Interviewer: The target is a thioesterase domain-containing protein from Alphaproteobacteria: MDNKKTNTDFLDNGYSIPYPEDPFEMNSGPFYVGEGNNGETIVSLEVTRTQCNSGLVAHGGLLMTLADLAVCHEAIKNLENVRALTVSLTANFLKPADEGTLLKAFPKINHRTKRTAFMEAYILADEEKVFTCTSVIRLISSA

The starting design is a 65-residue minibinder: MRFRFMYKRFHLLGDIDDSGNVVVLVENKGKYLSADDEAKVKEDAVTVAASLGREAKTVTIEYAQ

A model of the two together, with the target as the first chain:
């Protein structure tokens, strides 16, 4: 395996692969979770060729997966033995993101009840907003 | 090669050497994983290493305070 400069860069900044047990995320990613300077959650990756559509820009499905991971993670990260289940995710794709671009997803809890989290997120490609969404997440106790 | 991954609420640092021996460091601050959790962490470490192109041959968990 070639040494992945991206893995080293994320590791050096305290980012972690969040759900190695998730086969879809591992096959489509990996995705990296970290924190900004104010403790806000950031989920990130650098776009690779296999994550692009035929126009060599980030596939809409990649952006959806990144956003879904971000809102699910944010909804449960401070809860023990709770699993997230996406009920809905509604997105707007604003601008393309080229291969090689650093993507950062910023999730936010708008409201949370015992069993439901109402989320939003946006994705920056470098410093440009390329994606926004809202999402409803079911919070399920897990064993 | 070093890599970082999560298990539940733990942030874990893995290090795989040229022979495929993996050490996973848990910064536990007084919290130890159960035997079942350790087994799952080892399985996850193998998966992460594979995603980065490395075959894990052994996995050992160490705790740091």
């Amino acid at each position: 395996m070639d040494n992945k400069k991206t893995n080293t860069d994320f590791l050096d900044n305290g980012y972690s692969i969040p759900y190695p047990e998730d086969p879809f995320e591992m096959n489509s990613g990996p995705f990296y979770v970290g924190e900004g300077n104010n403790g806000e959650t950031i989920v990130s990756l650098e776009v690779t060729r296999t994550q692009c559509n035929s126009g060599l820009v980030a596939h809409g499905g990649l952006l959806m997966t990144l956003a879904d991971l971000a809102v699910c993670h944010e909804a449960i990260k401070n809860l023990e033995n709770v699993r997230a289940l996406t009920v809905s995710l509604t997105a707007n794709f604003l601008k393309p993101a080229d291969e090689g671009t650093l993507l950062k997803a910023f999730p936010k809890i708008n409201h949370r009840t015992k069993r439901t989290a109402f989320m939003e997120a946006y994705i920056l490609a470098d410093e440009e907003k390329v994606f926004t969404c809202t999402s409803v997440i079911r919070l399920i106790s897990s064993a | 090669m070093r890599f970082r991954f999560m298990y539940k609420r733990f942030h874990l640092l893995g290090d795989i050497d040229d022979s495929g021996n993996v050490v996973v460091l848990v910064e536990n601050k007084g919290k130890y994983l159960s035997a079942d959790d350790e087994a799952k962490v080892k399985e996850d470490a193998v998966t992460v290493a594979a995603s980065l192109g490395r075959e894990a041959k052994t996995v050992t968990i160490e705790y740091a305070q």

How does it sit?

Designer: Every structure and outcome here is computed rather than measured. The binder's first strand pairs with the backbone of target Ile17 through Arg4 and Met6, while Phe5 rests against target Ile17 and Pro20. Its helix brings Asp44 and Val48 to target Pro20, and Leu52 to target Asn7.

Interviewer: Binder Arg9, in a loop, hydrogen-bonds to target Asn78's backbone and touches Glu80. What does R9Y do?

Designer: It is predicted to impair binding greatly. The mutant has no reliable placement, so contacts cannot explain why.

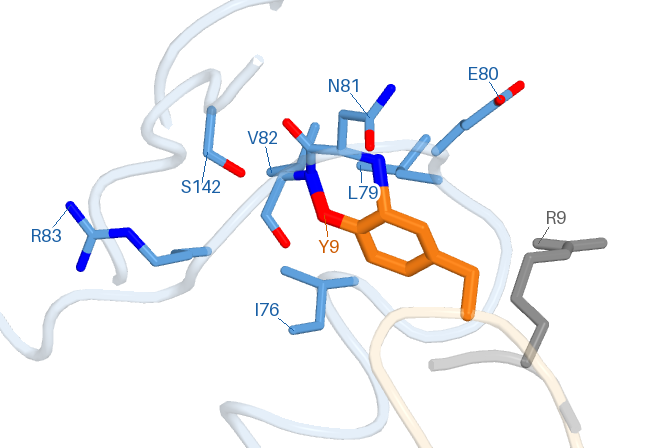
R9Y near target Glu80, with the old side chain gray, the new orange and target residues blue. Here and below, any dashes link polar atoms that lie close in one sampled model; the text follows the consensus of the predictions, so the two can differ.

Interviewer: Binder His11 hydrogen-bonds to target Ser16, and binder Thr47 grazes target Pro20. What about H11N+T47W?

Designer: The modelled interaction gets weaker. Placement is uncertain, and either mutation could be responsible.

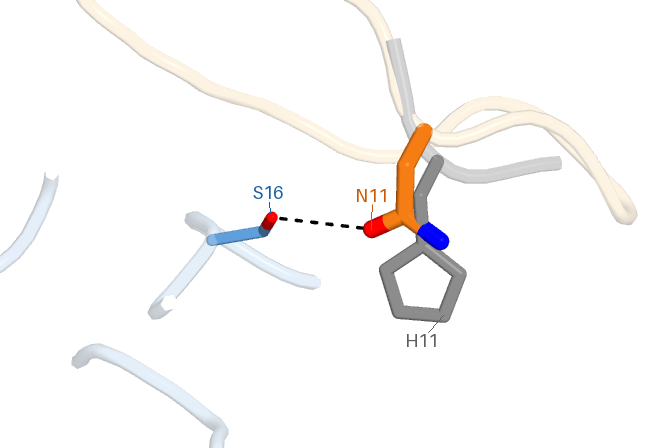
H11N beside target Ser16.

Interviewer: And L52F, where the helix meets target Asn7?

Designer: That is a predicted gain, and it becomes the parent sequence. Phe52 keeps that contact and adds target Asn3 and Ile17, probably because the ring spans more surface.

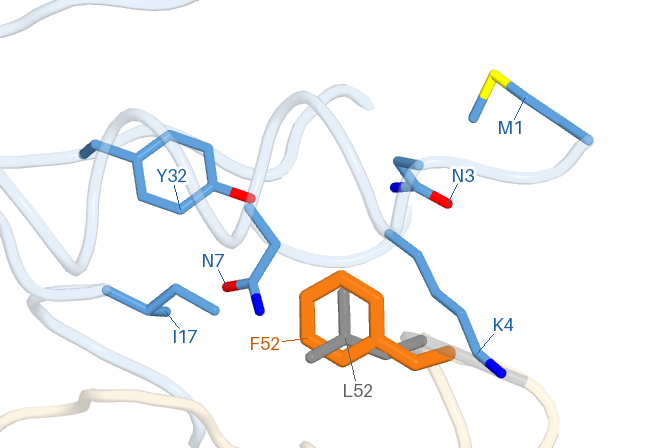
L52F among target Asn3, Asn7, Ile17 and Tyr32.

Interviewer: Binder Met1 touches target Lys4, and binder Arg4 lies along target Leu11, Gly14 and Ser16. How does M1R+R4N fare?

Designer: It gives a large predicted loss. No dependable arrangement emerges, and this pair alone cannot separate the causes.

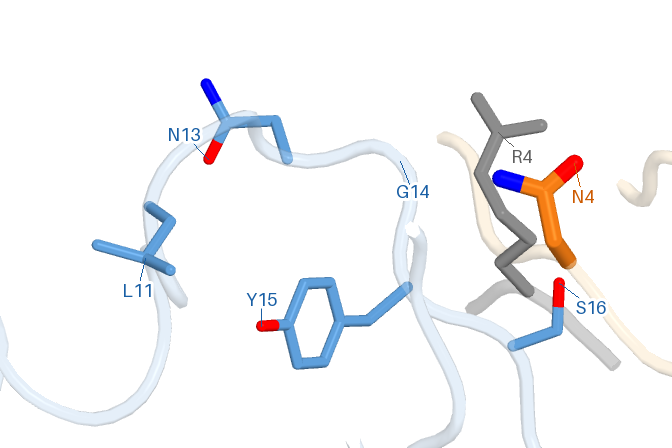
R4N near target Leu11, Gly14 and Ser16.

Interviewer: V48A+F52Y changes the helix's contacts with target Pro20 and with Asn3, Asn7 and Ile17. What happens?

Designer: The modelled interaction gets much weaker, with no clear placement. Alanine may leave a gap, or tyrosine's hydroxyl may fit poorly.

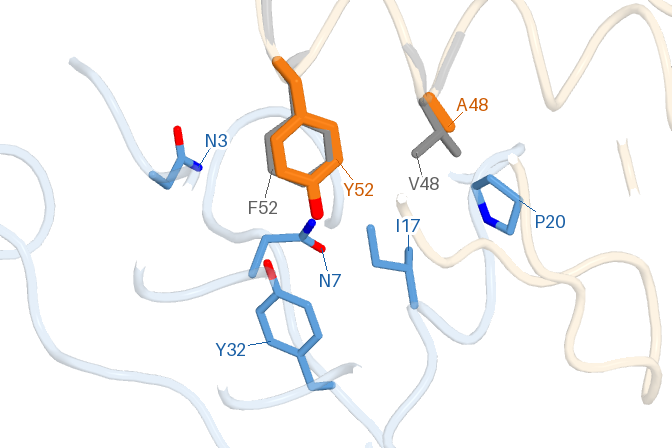
V48A+F52Y laid onto the parent's pose, near target Asn7, Ile17 and Pro20.

Interviewer: Binder Arg9 now touches target Asn78 and forms a salt bridge with Glu80. What about R9Y+T47V, which also changes the light contact with target Pro20?

Designer: It is predicted to impair binding. Tyr9 only brushes target Glu80, Val47 skims target Pro20 and Met26, and binder His11 loses its hydrogen bond. Those lost polar contacts may contribute.

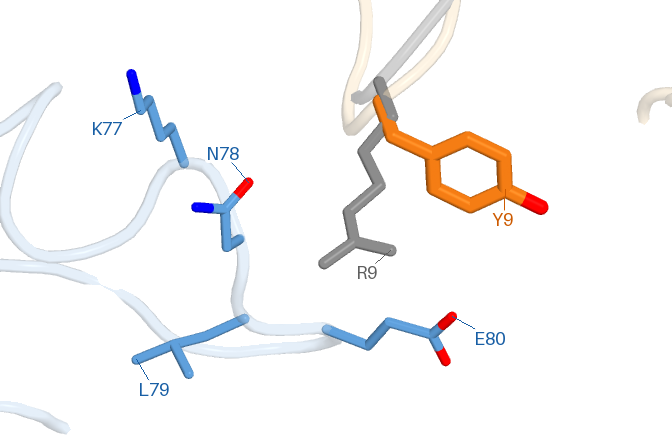
R9Y beside target Asn78 and Glu80.

Interviewer: What if F52W enlarges the ring against target Asn3, Asn7 and Ile17?

Designer: The predicted loss is large. Trp52 keeps target Asn7 but trades Asn3 and Ile17 for Tyr32, while binder Met1 and Arg2 lose contacts. The bigger ring probably cannot sit as phenylalanine does.

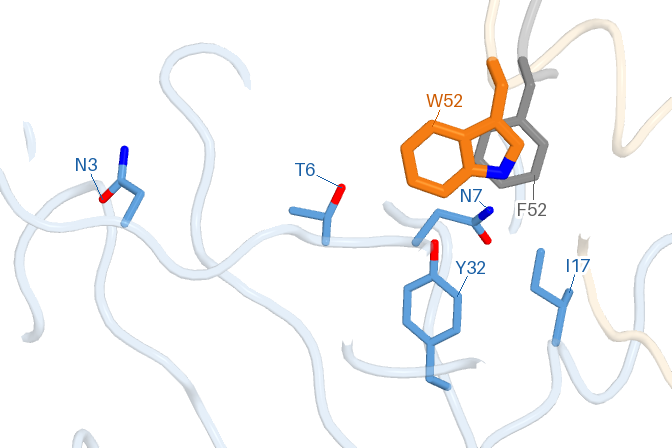
F52W among target Asn3, Asn7, Ile17 and Tyr32.

Interviewer: Binder Arg2 has a backbone hydrogen bond with target Asn7, touches Leu11 and pairs with Asp12's charge. And R2V+V48Y, which also puts tyrosine by target Pro20?

Designer: The modelled interaction weakens sharply, leaving the placement unresolved. Removing the charge or crowding the helix face could each matter.

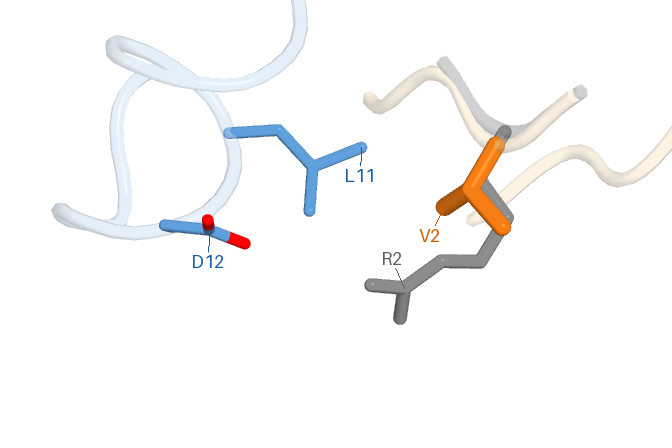
R2V laid onto the parent's pose, beside target Leu11 and Asp12.

Interviewer: What does R4N do alone, alongside target Leu11, Gly14 and Ser16?

Designer: It is predicted to impair binding severely, and no trustworthy pose appears. Asparagine may be too short to cover the surface arginine reaches.

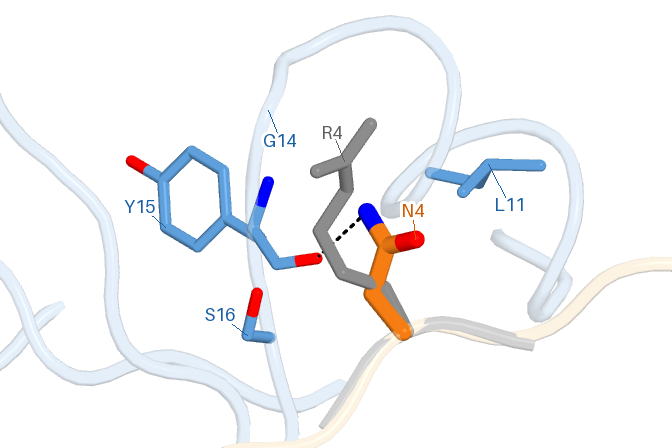
R4N beside target Leu11, Gly14, Tyr15 and Ser16.

Interviewer: Binder Asp44 touches target Pro20 near Glu21. How about R9N+D44L, which also replaces the arginine paired with target Glu80?

Designer: It is predicted to improve binding, and both mutations join the parent sequence. Asn9 makes no lasting contact, while Leu44 rests against target Pro20 and Glu21. Binder Arg4 gains a hydrogen bond to target Leu11's backbone, though other contacts go, including binder Arg2's salt bridge. Relieving repulsion between two acids plausibly helps, but neither mutation is isolated.

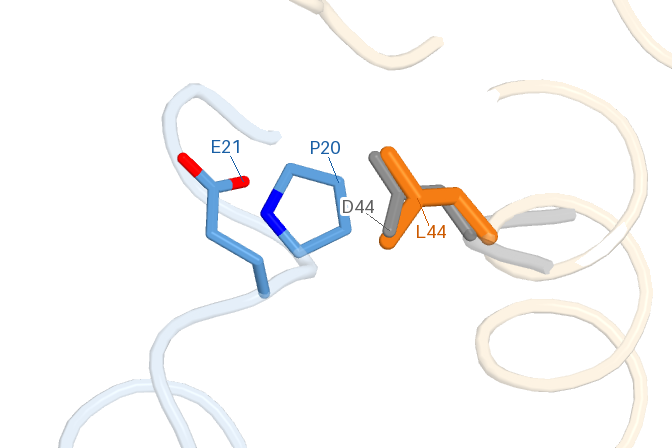
D44L beside target Pro20 and Glu21.

Interviewer: On this parent, binder Met1 touches target Lys4, and binder Arg4 has that new hydrogen bond. What does M1R+R4N do here?

Designer: It brings a large predicted loss. Arg1 reaches target Thr8 and Asp12, and Asn4 keeps the strand pairing, but the bond to target Leu11 disappears, as do binder Arg2's contacts. Backbone pairing apparently cannot replace arginine's reach.

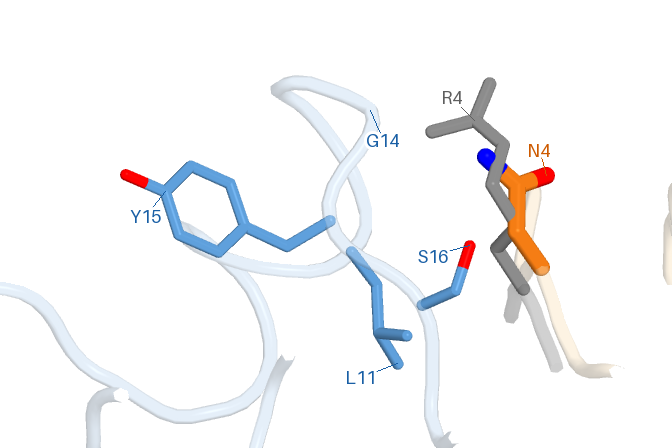
R4N near target Leu11 and Ser16.

Interviewer: R4Y+L13H changes that same arginine and a second-strand leucine that grazes target Leu11. The result?

Designer: The modelled interaction gets far weaker. Without a reliable pose, the cause stays open.

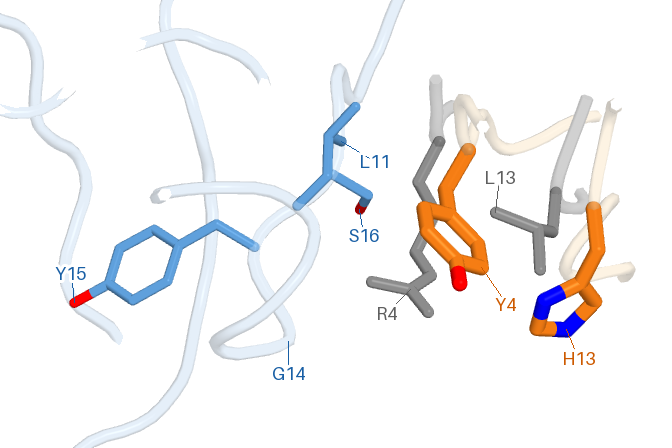
R4Y+L13H near target Leu11, Gly14 and Ser16.

Interviewer: Binder Met6 touches target Ser16 and Pro18, and binder Phe52 still covers target Asn3, Asn7 and Ile17. What about M6Y+F52H?

Designer: This mutant is predicted to impair binding greatly. Tyr6 retains methionine's contacts, but His52 shifts to target Pro30 and Tyr32, and binder Arg2 loses contacts. That suggests the polar histidine is the problem, without clearing tyrosine.

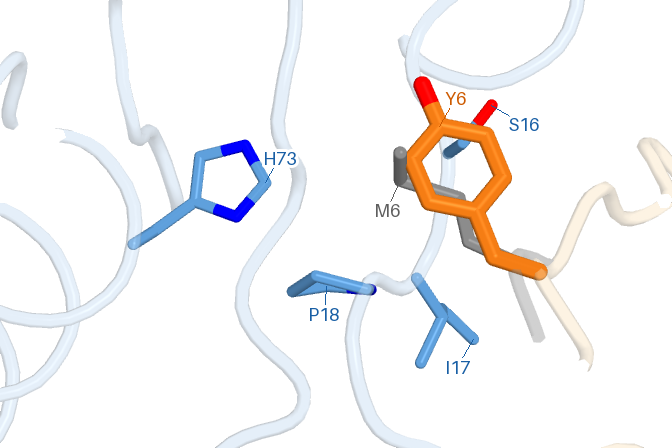
M6Y among target Ser16, Ile17, Pro18 and His73.

Interviewer: Binder Met1 touches target Lys4, and binder Arg54 holds a like charge near that lysine. How does M1F+R54F fare?

Designer: The modelled interaction gets stronger, making this the parent sequence. Both rings contact target Lys4, Phe1 adds target Asn7, and binder Arg2 regains its salt bridge. Less repulsion and more packing may both contribute.

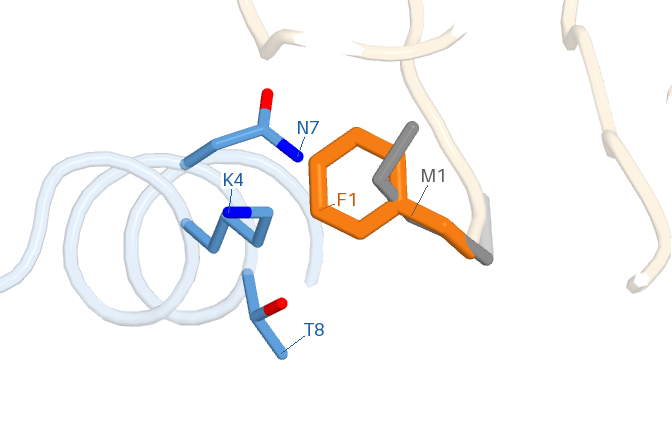
M1F beside target Lys4, Asn7 and Thr8.

Interviewer: And L44N+F54R, changing the leucine against target Pro20 and Glu21 and a ring against target Lys4?

Designer: A large predicted loss follows. Asn44 keeps target Pro20 and hydrogen-bonds to Glu21, but Arg54 again brings positive charge near the lysine. Repulsion, reduced nonpolar contact or both probably outweigh the new bond.

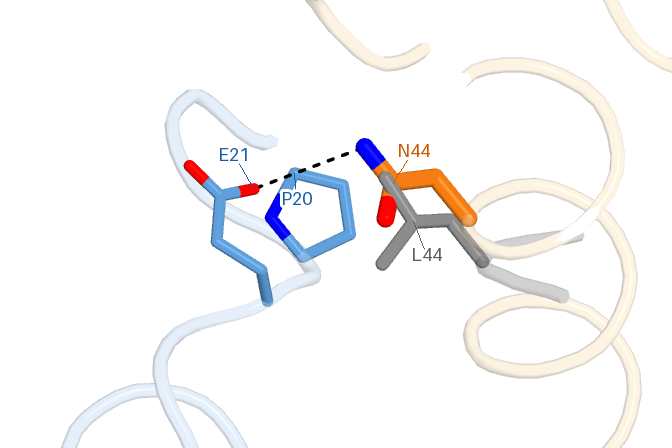
L44N beside target Pro20 and Glu21.

Interviewer: R2N+F52Q replaces the arginine paired with target Asp12 and the ring reaching target Ile17. What happens?

Designer: The modelled interaction becomes much weaker. Asn2 only skims target Leu11, Gln52 moves to target Leu11 and Tyr32, and binder Phe1 loses its contacts. Together they seem to loosen the hold on the target's N-terminal helix.

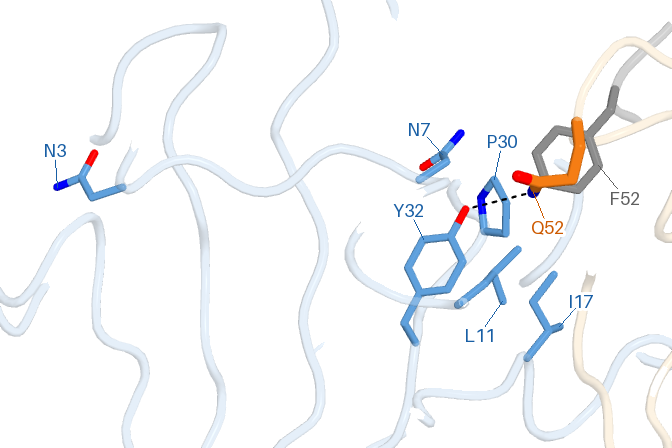
F52Q among target Asn7, Leu11, Ile17 and Tyr32.

Interviewer: What about F1L, where the ring touches target Lys4 and Asn7?

Designer: It is predicted to impair binding. Leu1 keeps target Lys4 but loses Asn7, suggesting the ring's broader face is useful.

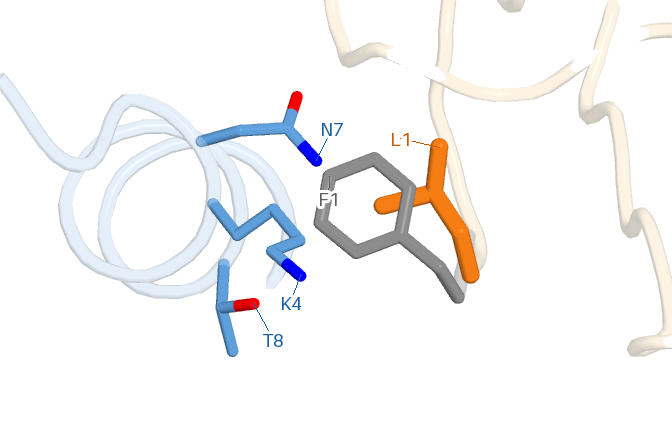
F1L beside target Lys4, Asn7 and Thr8.

Interviewer: Binder Val48 now just brushes target Ile17, Pro20 and Met26, and binder Ser51 grazes target Asn3 and Met26. And V48F+S51L?

Designer: The predicted loss is large, with no settled placement. Light contact may not mean there is room for larger side chains.

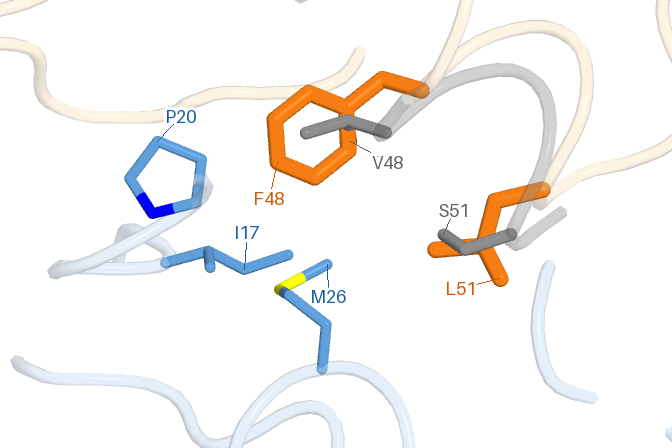
V48F+S51L near target Ile17, Pro20 and Met26.

Interviewer: Which design comes out best overall?

Designer: The one carrying M1F+R9N+D44L+L52F+R54F, a large predicted gain over the start with a confidently modelled interface: FRFRFMYKNFHLLGDIDDSGNVVVLVENKGKYLSADDEAKVKELAVTVAASFGFEAKTVTIEYAQ

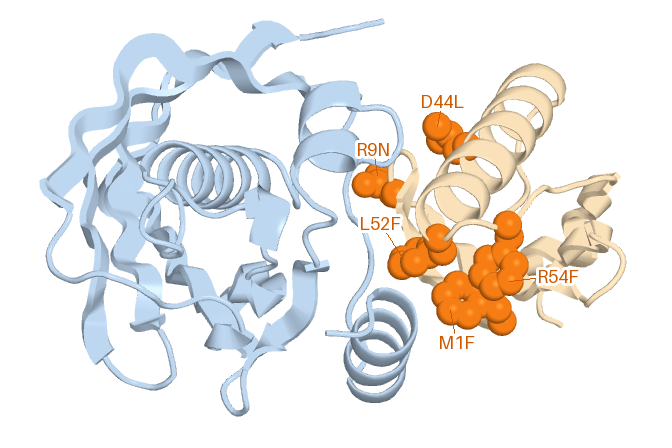
The final complex, target pale blue and binder pale orange, with side chains that differ from the start as orange spheres.

Interviewer: So what does this target want from a binder?

Designer: The predictions favor a strand paired with target Ile17 through binder positions 4 and 6, with Phe5 and Met6 covering target Pro20 and Pro18. They favor long arginines at binder positions 2 and 4, reaching target Asp12 and Leu11, with firmer evidence for Arg4. Phenylalanine suits binder positions 1 and 52, against the target's N-terminal helix. Nonpolar binder Leu44 and Phe54 are favored too, though only paired mutations support them.

The predictions discourage like charges near target Lys4 and Glu21. On the binder, they disfavor asparagine at 4, tyrosine at 9 and tryptophan at 52. Polar residues at 52 and resizing Val48 also look unfavorable, though those changes always come with another mutation.